Q: The target is a DUF642 domain-containing protein from Magnoliopsida, possibly just one domain of it, and the binder is a 64-residue minibinder.

Target: MFFAVAHSVHALRLGNEASISQYVPVKNGSLYSLTFGSSRTCAQDEVLRAPHFGDLPLQTLYSSDGGDTYAWAFRATSNVAKVIFHNIGIHEDPACGPLLDVVAIKELYPPLPTRVKR

Starting design: ENSRTVKIRIEFEGRTYNFTLTIRKRGGRFEAEIDRDDEGEEDEEEVEEILEQIIEEFIELFEQ

Structure prediction before any mutation:
Amino acid sequence: MFFAVAHSVHALRLGNEASISQYVPVKNGSLYSLTFGSSRTCAQDEVLRAPHFGDLPLQTLYSSDGGDTYAWAFRATSNVAKVIFHNIGIHEDPACGPLLDVVAIKELYPPLPTRVKR
Amino acid sequence: ENSRTVKIRIEFEGRTYNFTLTIRKRGGRFEAEIDRDDEGEEDEEEVEEILEQIIEEFIELFEQ
Repeated sequence: MFFAVAHSVHALRLGNEASISQYVPVKNGSLYSLTFGSSRTCAQDEVLRAPHFGDLPLQTLYSSDGGDTYAWAFRATSNVAKVIFHNIGIHEDPACGPLLDVVAIKELYPPLPTRVKR
Repeated sequence: ENSRTVKIRIEFEGRTYNFTLTIRKRGGRFEAEIDRDDEGEEDEEEVEEILEQIIEEFIELFEQ
């Protein structure tokens, strides 16, 4: 399970053409944020295909200082959110590939519409 | 260097809002700067509230 742990100390490396996906139970109509970090492990042109962001060229080599960071906020339209990450590349060294870490999905508080205050 | 960027995308009521958050650590405190990637669109108050929640999540995450 890689989406339910907000404080994971382990990262997941995606090998050539590897993908990982999870269906996450959500509340229909609620707002959520999907956050994740990613870094390259050795290849100069590692690319991560991420939800909604598309193909992300990874700039930062893995280190203790972290990597590239992304957030996507959305409203759930069903009782399940499909989250997919995919390494679309084929690297000469099969031990290379994007490192995916700090993956979390979190329900947001709905914003307070001014009209409700009337 | 001492700064990190976060790419933030908010989908709200059929519209998409793109922001870049820059977080800097200066003297043990975090400073945050937010920029629009879609200049020309006006923010809704509701989108700003969503953005603030995301910013706070990242500040907490980076403090660990």

How does the binder sit?

A: Its first strand pairs with the target's strand at T69, A71 and A73. Its helix lies across target L31, T35, V102 and K106 and reaches the target's L108 to L112 loop. All structures and binding outcomes here are computed, not measured.

Q: Each design mutates the parent, the best binder so far. What does V6S+F12Q+Q53W do?

A: V6 rests on target T69 and Y70, F12 on P111, and Q53 on L108 and Y109, with a hydrogen bond to the Y109 backbone. The design ranks far lower, with no reliable pose. Lost nonpolar packing or the loss of that bond could be responsible.

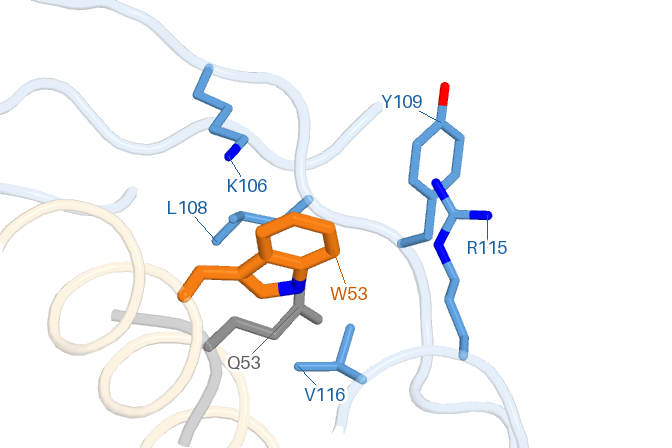
Q53W near target L108 and Y109, with the old side chain gray, the new one orange and target residues blue. Throughout, dashed lines are the polar contacts of just the one model drawn; a bond that most other predictions lack is treated as absent in the text.

Q: And K7R+E45Q+Q53E?

A: K7 pairs with the target strand and touches Y70, E45 has no steady partner, and Q53 holds the loop. This comes out behind in the prediction. R7 keeps lysine's contacts and E53 still bonds to target Y109, but binder F12 and E46 leave P111, and E49 loses its bond to L112. A charge at 53 may unsettle the fit along this loop.

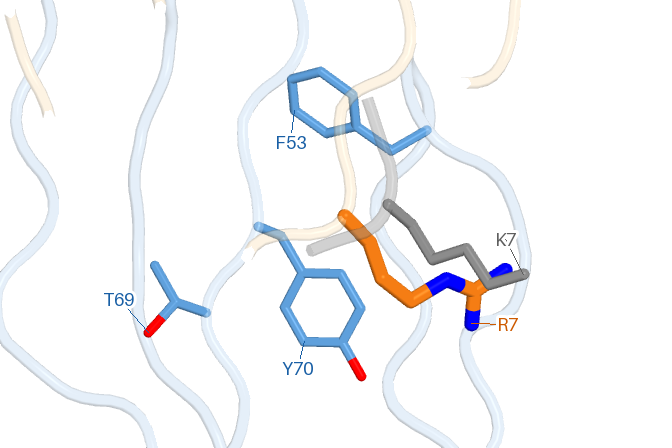
K7R beside target F53, T69 and Y70.

Q: What about F12W+I54V+E57V?

A: F12 meets target P111, I54 grazes S33, A71 and A73, and E57 lies against K106. The set is predicted to boost binding and becomes the parent. W12 spans target L31 and P111, plausibly because its larger ring covers more nonpolar surface. V57 stays on target K106, which gains a salt bridge from binder E60, and binder L61 adds target T35 and A104. No mutation can be credited alone.

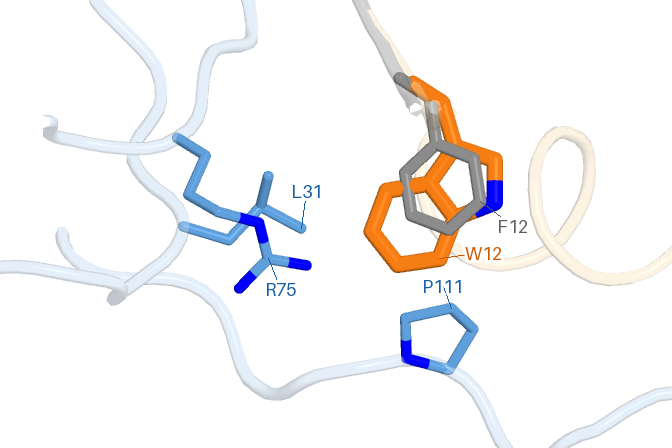
F12W with target L31, R75 and P111.

Q: How does I8V+E49Q+L61I fare?

A: I8 brushes target A71, E49 touches P111 and bonds to the L112 backbone, and L61 covers T35, V102 and A104. The ranking is about level, so the parent stays. V8 settles against target A71, while Q49 and I61 preserve the old contacts, as might be expected of conservative swaps.

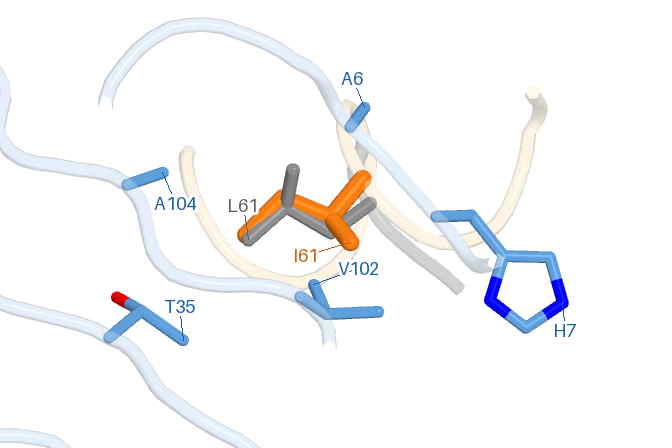
L61I near target T35, V102 and A104.

Q: What happens with V6N+K7V+Q53I?

A: V6 and K7 lie along target T69 to A71, and Q53 bonds to Y109. This is expected to be a much weaker binder, and its placement is uncertain. Asparagine may be too polar for position 6, and isoleucine's side chain cannot hydrogen-bond.

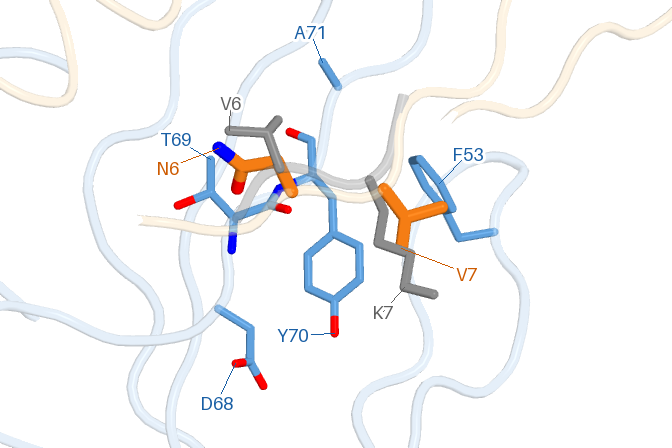
V6N+K7V laid onto the parent's pose, near target T69, Y70 and A71.

Q: And I50V+V54Y+F58N?

A: I50 touches target L31 and P111, V54 skims the sheet around S33, and F58 rests on T69. Predicted binding hardly changes, and the parent is kept. Y54 packs against target S33 and A71 and bonds to T35, while N58 bonds to S33. However, V50 and W12 lose target P111, so gains on the sheet may be cancelled at the loop.

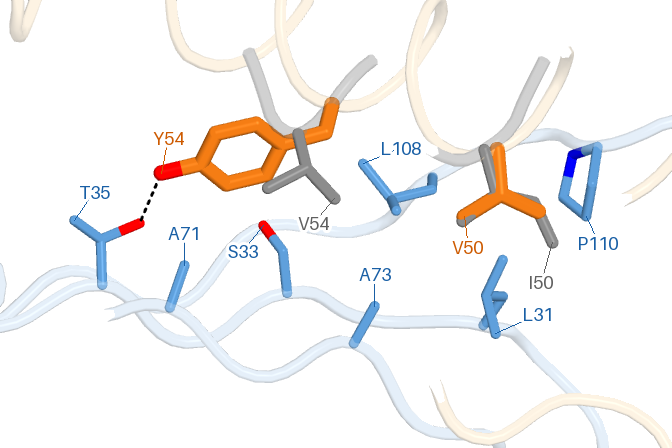
I50V+V54Y among target L31, S33, T35 and A71.

Q: What comes of E11T+E49Q+L61M?

A: E11 bonds to target H52, touches W72 and pairs with A73; E49 meets the loop, and L61 the patch around V102. It is roughly a tie in the prediction, and nothing carries forward. T11 trades target H52 for a hydrogen bond to W72, Q49 adds packing on L112, and M61 covers the same patch. The exchanges seem to balance.

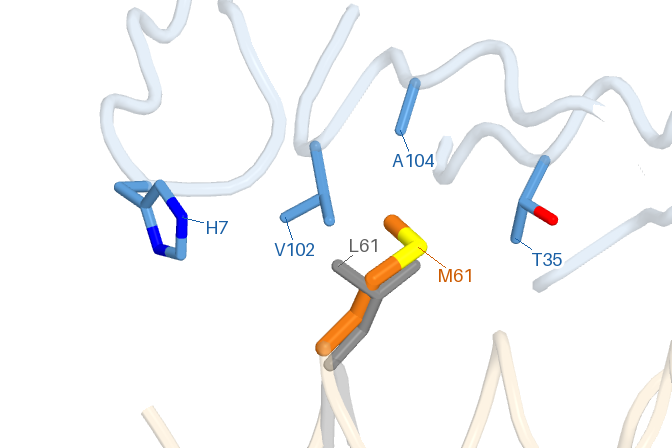
L61M beside target T35, V102 and A104.

Q: How about K7H+V54H+Q64K?

A: K7 lies on target Y70, V54 only just reaches the sheet, and Q64 touches target H7. The design ranks lower. The new histidines at 7 and 54 engage target D68 and S33 respectively, but K64 has no steady partner, V6 leaves target Y70, and E60 loses its salt bridge. Those losses may outweigh the gains.

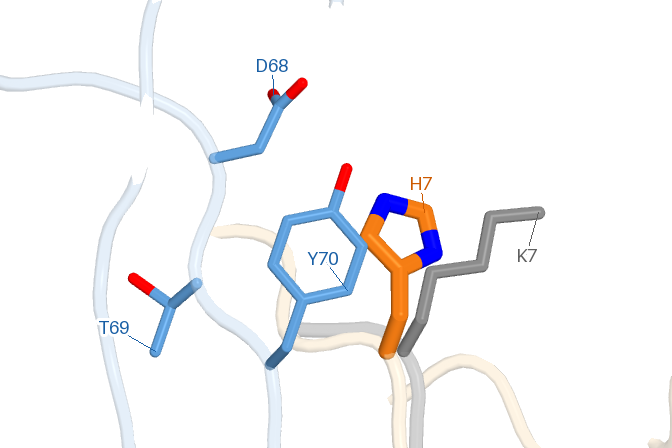
K7H with target D68, T69 and Y70.

Q: And E46A+E49G+Q64M?

A: Both glutamates touch target P111, E49 also bonds to L112, and Q64 meets target H7. The prediction is essentially unchanged, leaving the parent in place. A46 still reaches target P111, while G49 and M64 make no lasting contact, suggesting that the contacts at 49 and 64 are dispensable.

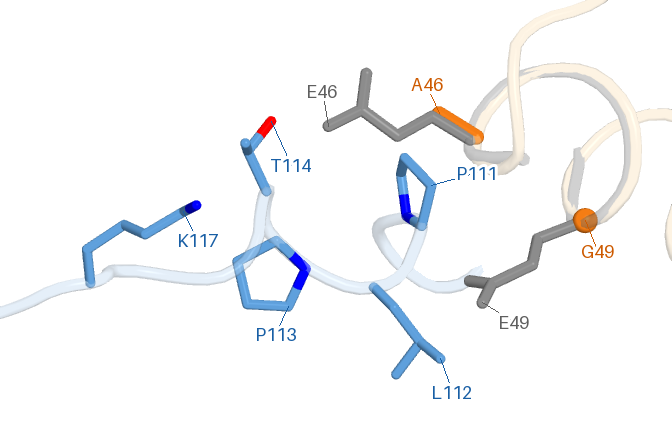
E46A+E49G near target P111, L112 and K117.

Q: What does K7P+E11D+E60D do?

A: K7 makes backbone bonds to target T69 and A71, E11 bonds to H52, and E60 forms the salt bridge with K106. This comes out ahead in the prediction and is the new parent. P7, lacking a backbone NH, loses the bond to target T69 but keeps A71 and Y70. D11 bonds to target W72 instead of H52, and D60 lets go of K106. The contacts do not explain the gain, though proline might stiffen the strand in a useful shape.

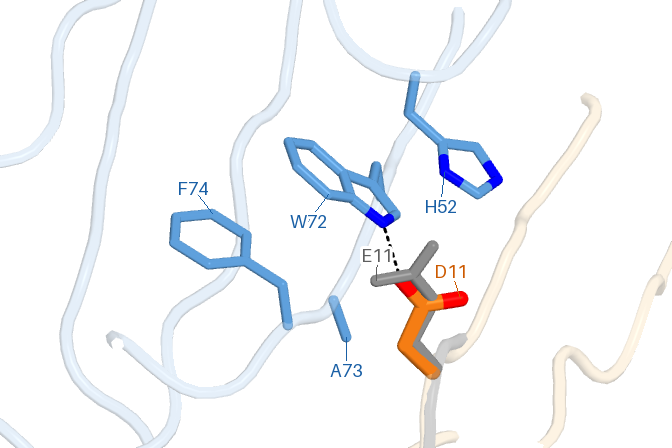
E11D beside target H52, W72 and A73.

Q: What about S3T+T20I+A32L?

A: None of these strand residues has a steady target contact. The design ranks about the same and is not kept. The replacements also stay off the target, which probably explains the result.

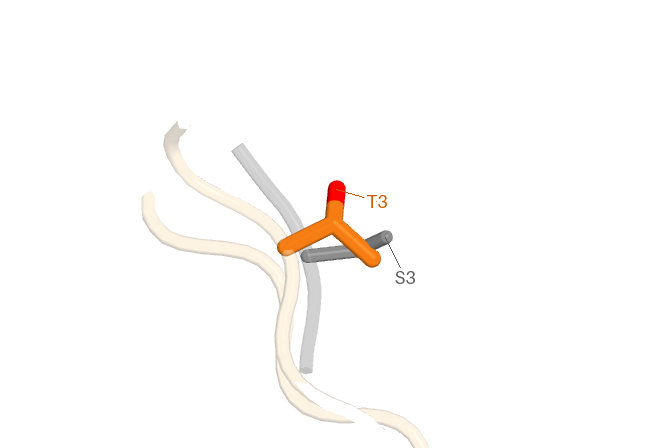
S3T, with no target residue close enough to draw.

Q: And E46L+V54A+L61F?

A: E46 touches target P111, V54 grazes the sheet, and L61 sits on T35 and A104. These mutations are predicted to diminish binding sharply, and no trustworthy pose emerges. Phenylalanine may crowd a site that accepts isoleucine and methionine, or alanine may leave a gap under the helix.

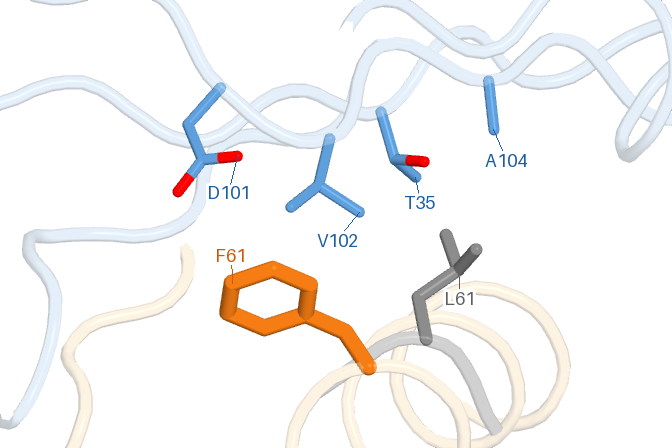
L61F near target T35, V102 and A104.

Q: How does I50T+Q53H+V57I compare?

A: I50 bridges target L31 and P111, Q53 holds L108 and Y109, and V57 meets K106. It falls far behind in the prediction and cannot be placed with confidence. Threonine puts a hydroxyl on a nonpolar patch, and histidine may not reproduce glutamine's hydrogen bond.

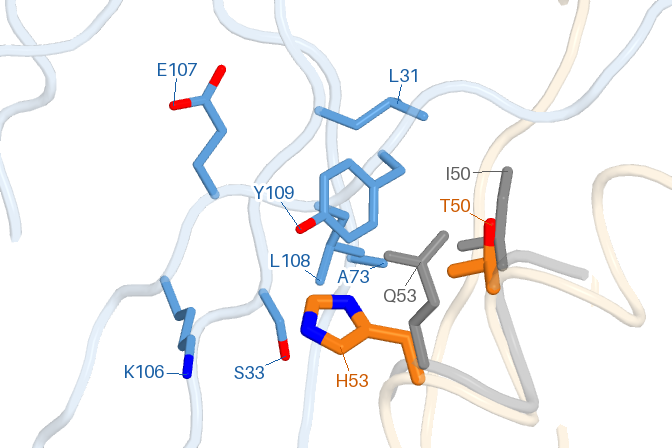
I50T+Q53H laid onto the parent's pose, near target L31, L108 and Y109.

Q: What of E45L+Q53L+F62L?

A: E45 brushes target T114 and K117, Q53 bonds to Y109, and F62 covers T35, T69 and V102. A far weaker binder is expected. L53 keeps target L108 but loses Y109, L45 and L62 have no steady contact, and W12 comes off L31 and P111. The binder appears to loosen on both loop and sheet.

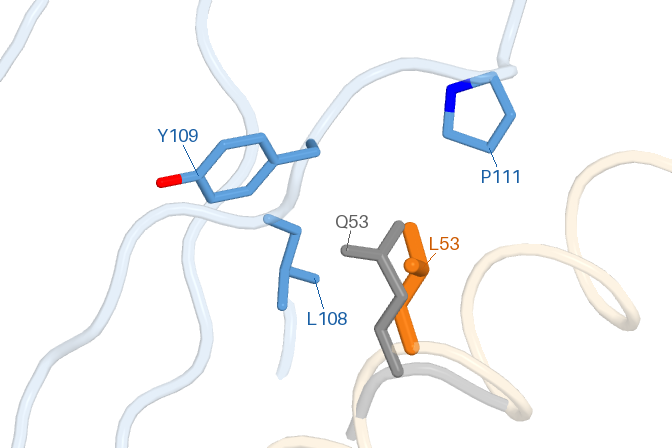
Q53L with target L108, Y109 and P111.

Q: And R9W+D11L+F62M?

A: R9 lies against target H52 and F53, D11 bonds to W72, and F62 rests on the sheet. The design ranks much lower. W9 retains arginine's contacts and the strands still pair, but L11 cannot bond to target W72, and M62 loses the sheet. As with leucine at 62, the missing aromatic ring may matter.

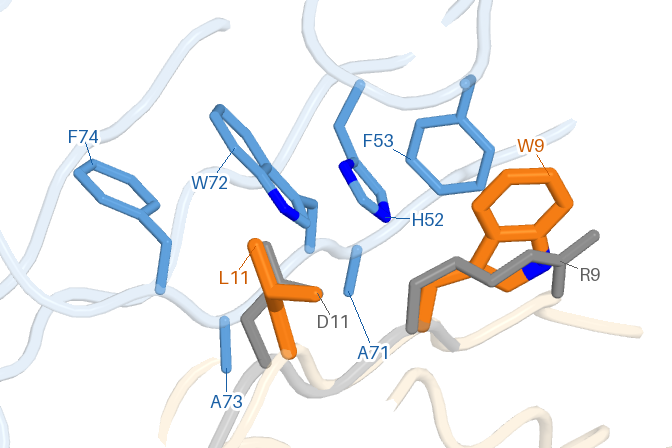
R9W+D11L beside target H52, F53 and W72.

Q: What happens with V6A+E46K+I50F?

A: V6 contacts target T69 and Y70, E46 touches P111, and I50 spans L31 and P111. Predicted binding drops steeply, with no dependable pose to inspect. Alanine could be too small at 6, or phenylalanine too bulky at 50.

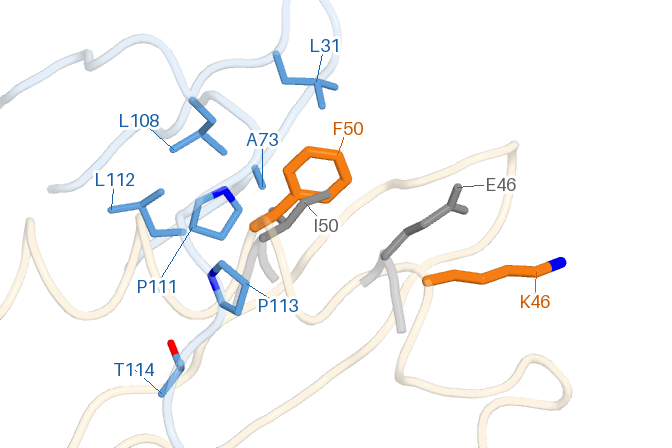
E46K+I50F near target L31, L108 and P111.

Q: How about E44P+E46D+Q53I?

A: E44 sits in a binder loop without a steady partner, E46 meets target P111, and Q53 bonds to Y109. This ranks far below the parent, and its pose is unresolved. Losing glutamine at 53 is again a suspect, though the other mutations could disturb the start of the helix.

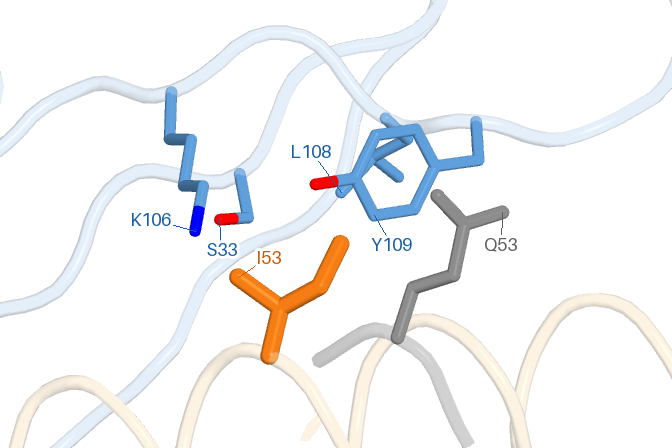
Q53I with target K106, L108 and Y109.

Q: And E1S+E46P+E49Q?

A: E1 has no steady contact, E46 touches target P111, and E49 meets P111, bonds to L112 and forms a salt bridge with K117. This is expected to be a stronger binder and becomes the parent. S1 stays free, P46 keeps target P111, and Q49 gives up the salt bridge but adds packing on L112. Since E49Q also appears in designs that rank level, proline steadying the start of the helix is a plausible contributor, though nothing isolates it.

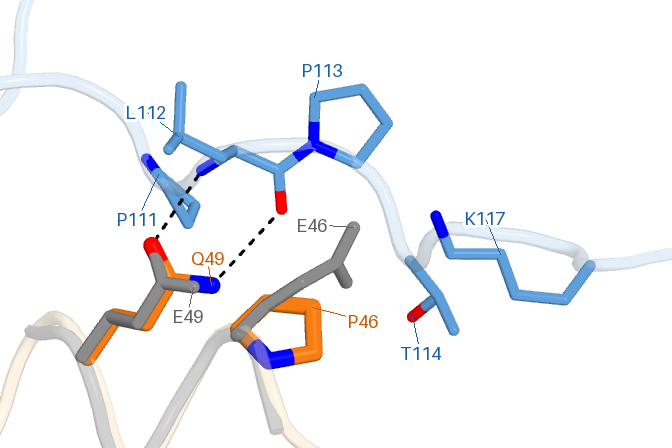
E46P+E49Q beside target P111, L112 and K117.

Q: Which design is best overall?

A: That one, which ranks far higher than the start and has a confidently predicted interface. It carries E1S+K7P+E11D+F12W+E46P+E49Q+I54V+E57V+E60D.

Final design: SNSRTVPIRIDWEGRTYNFTLTIRKRGGRFEAEIDRDDEGEEDEEPVEQILEQVIEVFIDLFEQ

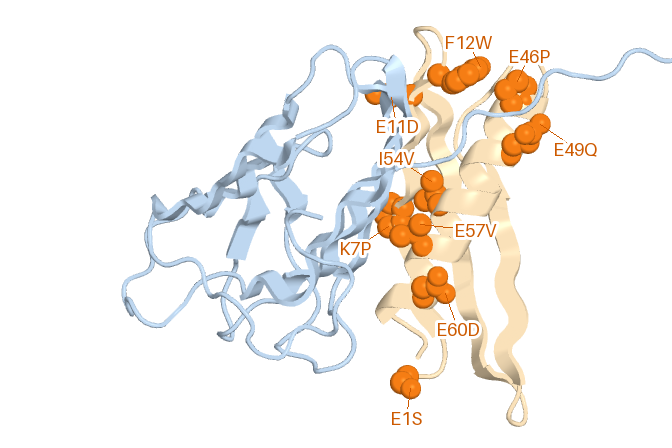
The final complex, with the target pale blue, the binder pale orange and side chains that differ from the start as orange spheres.

Q: What does this target want from a binder?

A: The predictions favor a strand paired with target A71 and A73, carrying valine at 6 against target T69 and Y70, a hydrogen-bonding side chain at 11 near W72, and a large aromatic at 12 over L31 and P111.

On the binder's helix, they favor a medium aliphatic residue at 50, glutamine at 53 for the target's Y109 backbone, leucine or a similar nonaromatic residue at 61, and phenylalanine at 62 over target T35, T69 and V102. Proline fits at binder positions 7 and 46, while 49 is tolerant, and the salt bridges to target K106 and K117 appear optional.

Because the mutations come in groups, each preference is an inference. Still, the predictions argue against replacing binder Q53 or F62, making 6 smaller or polar, putting a polar or aromatic residue at 50, and placing a bulky ring at 61.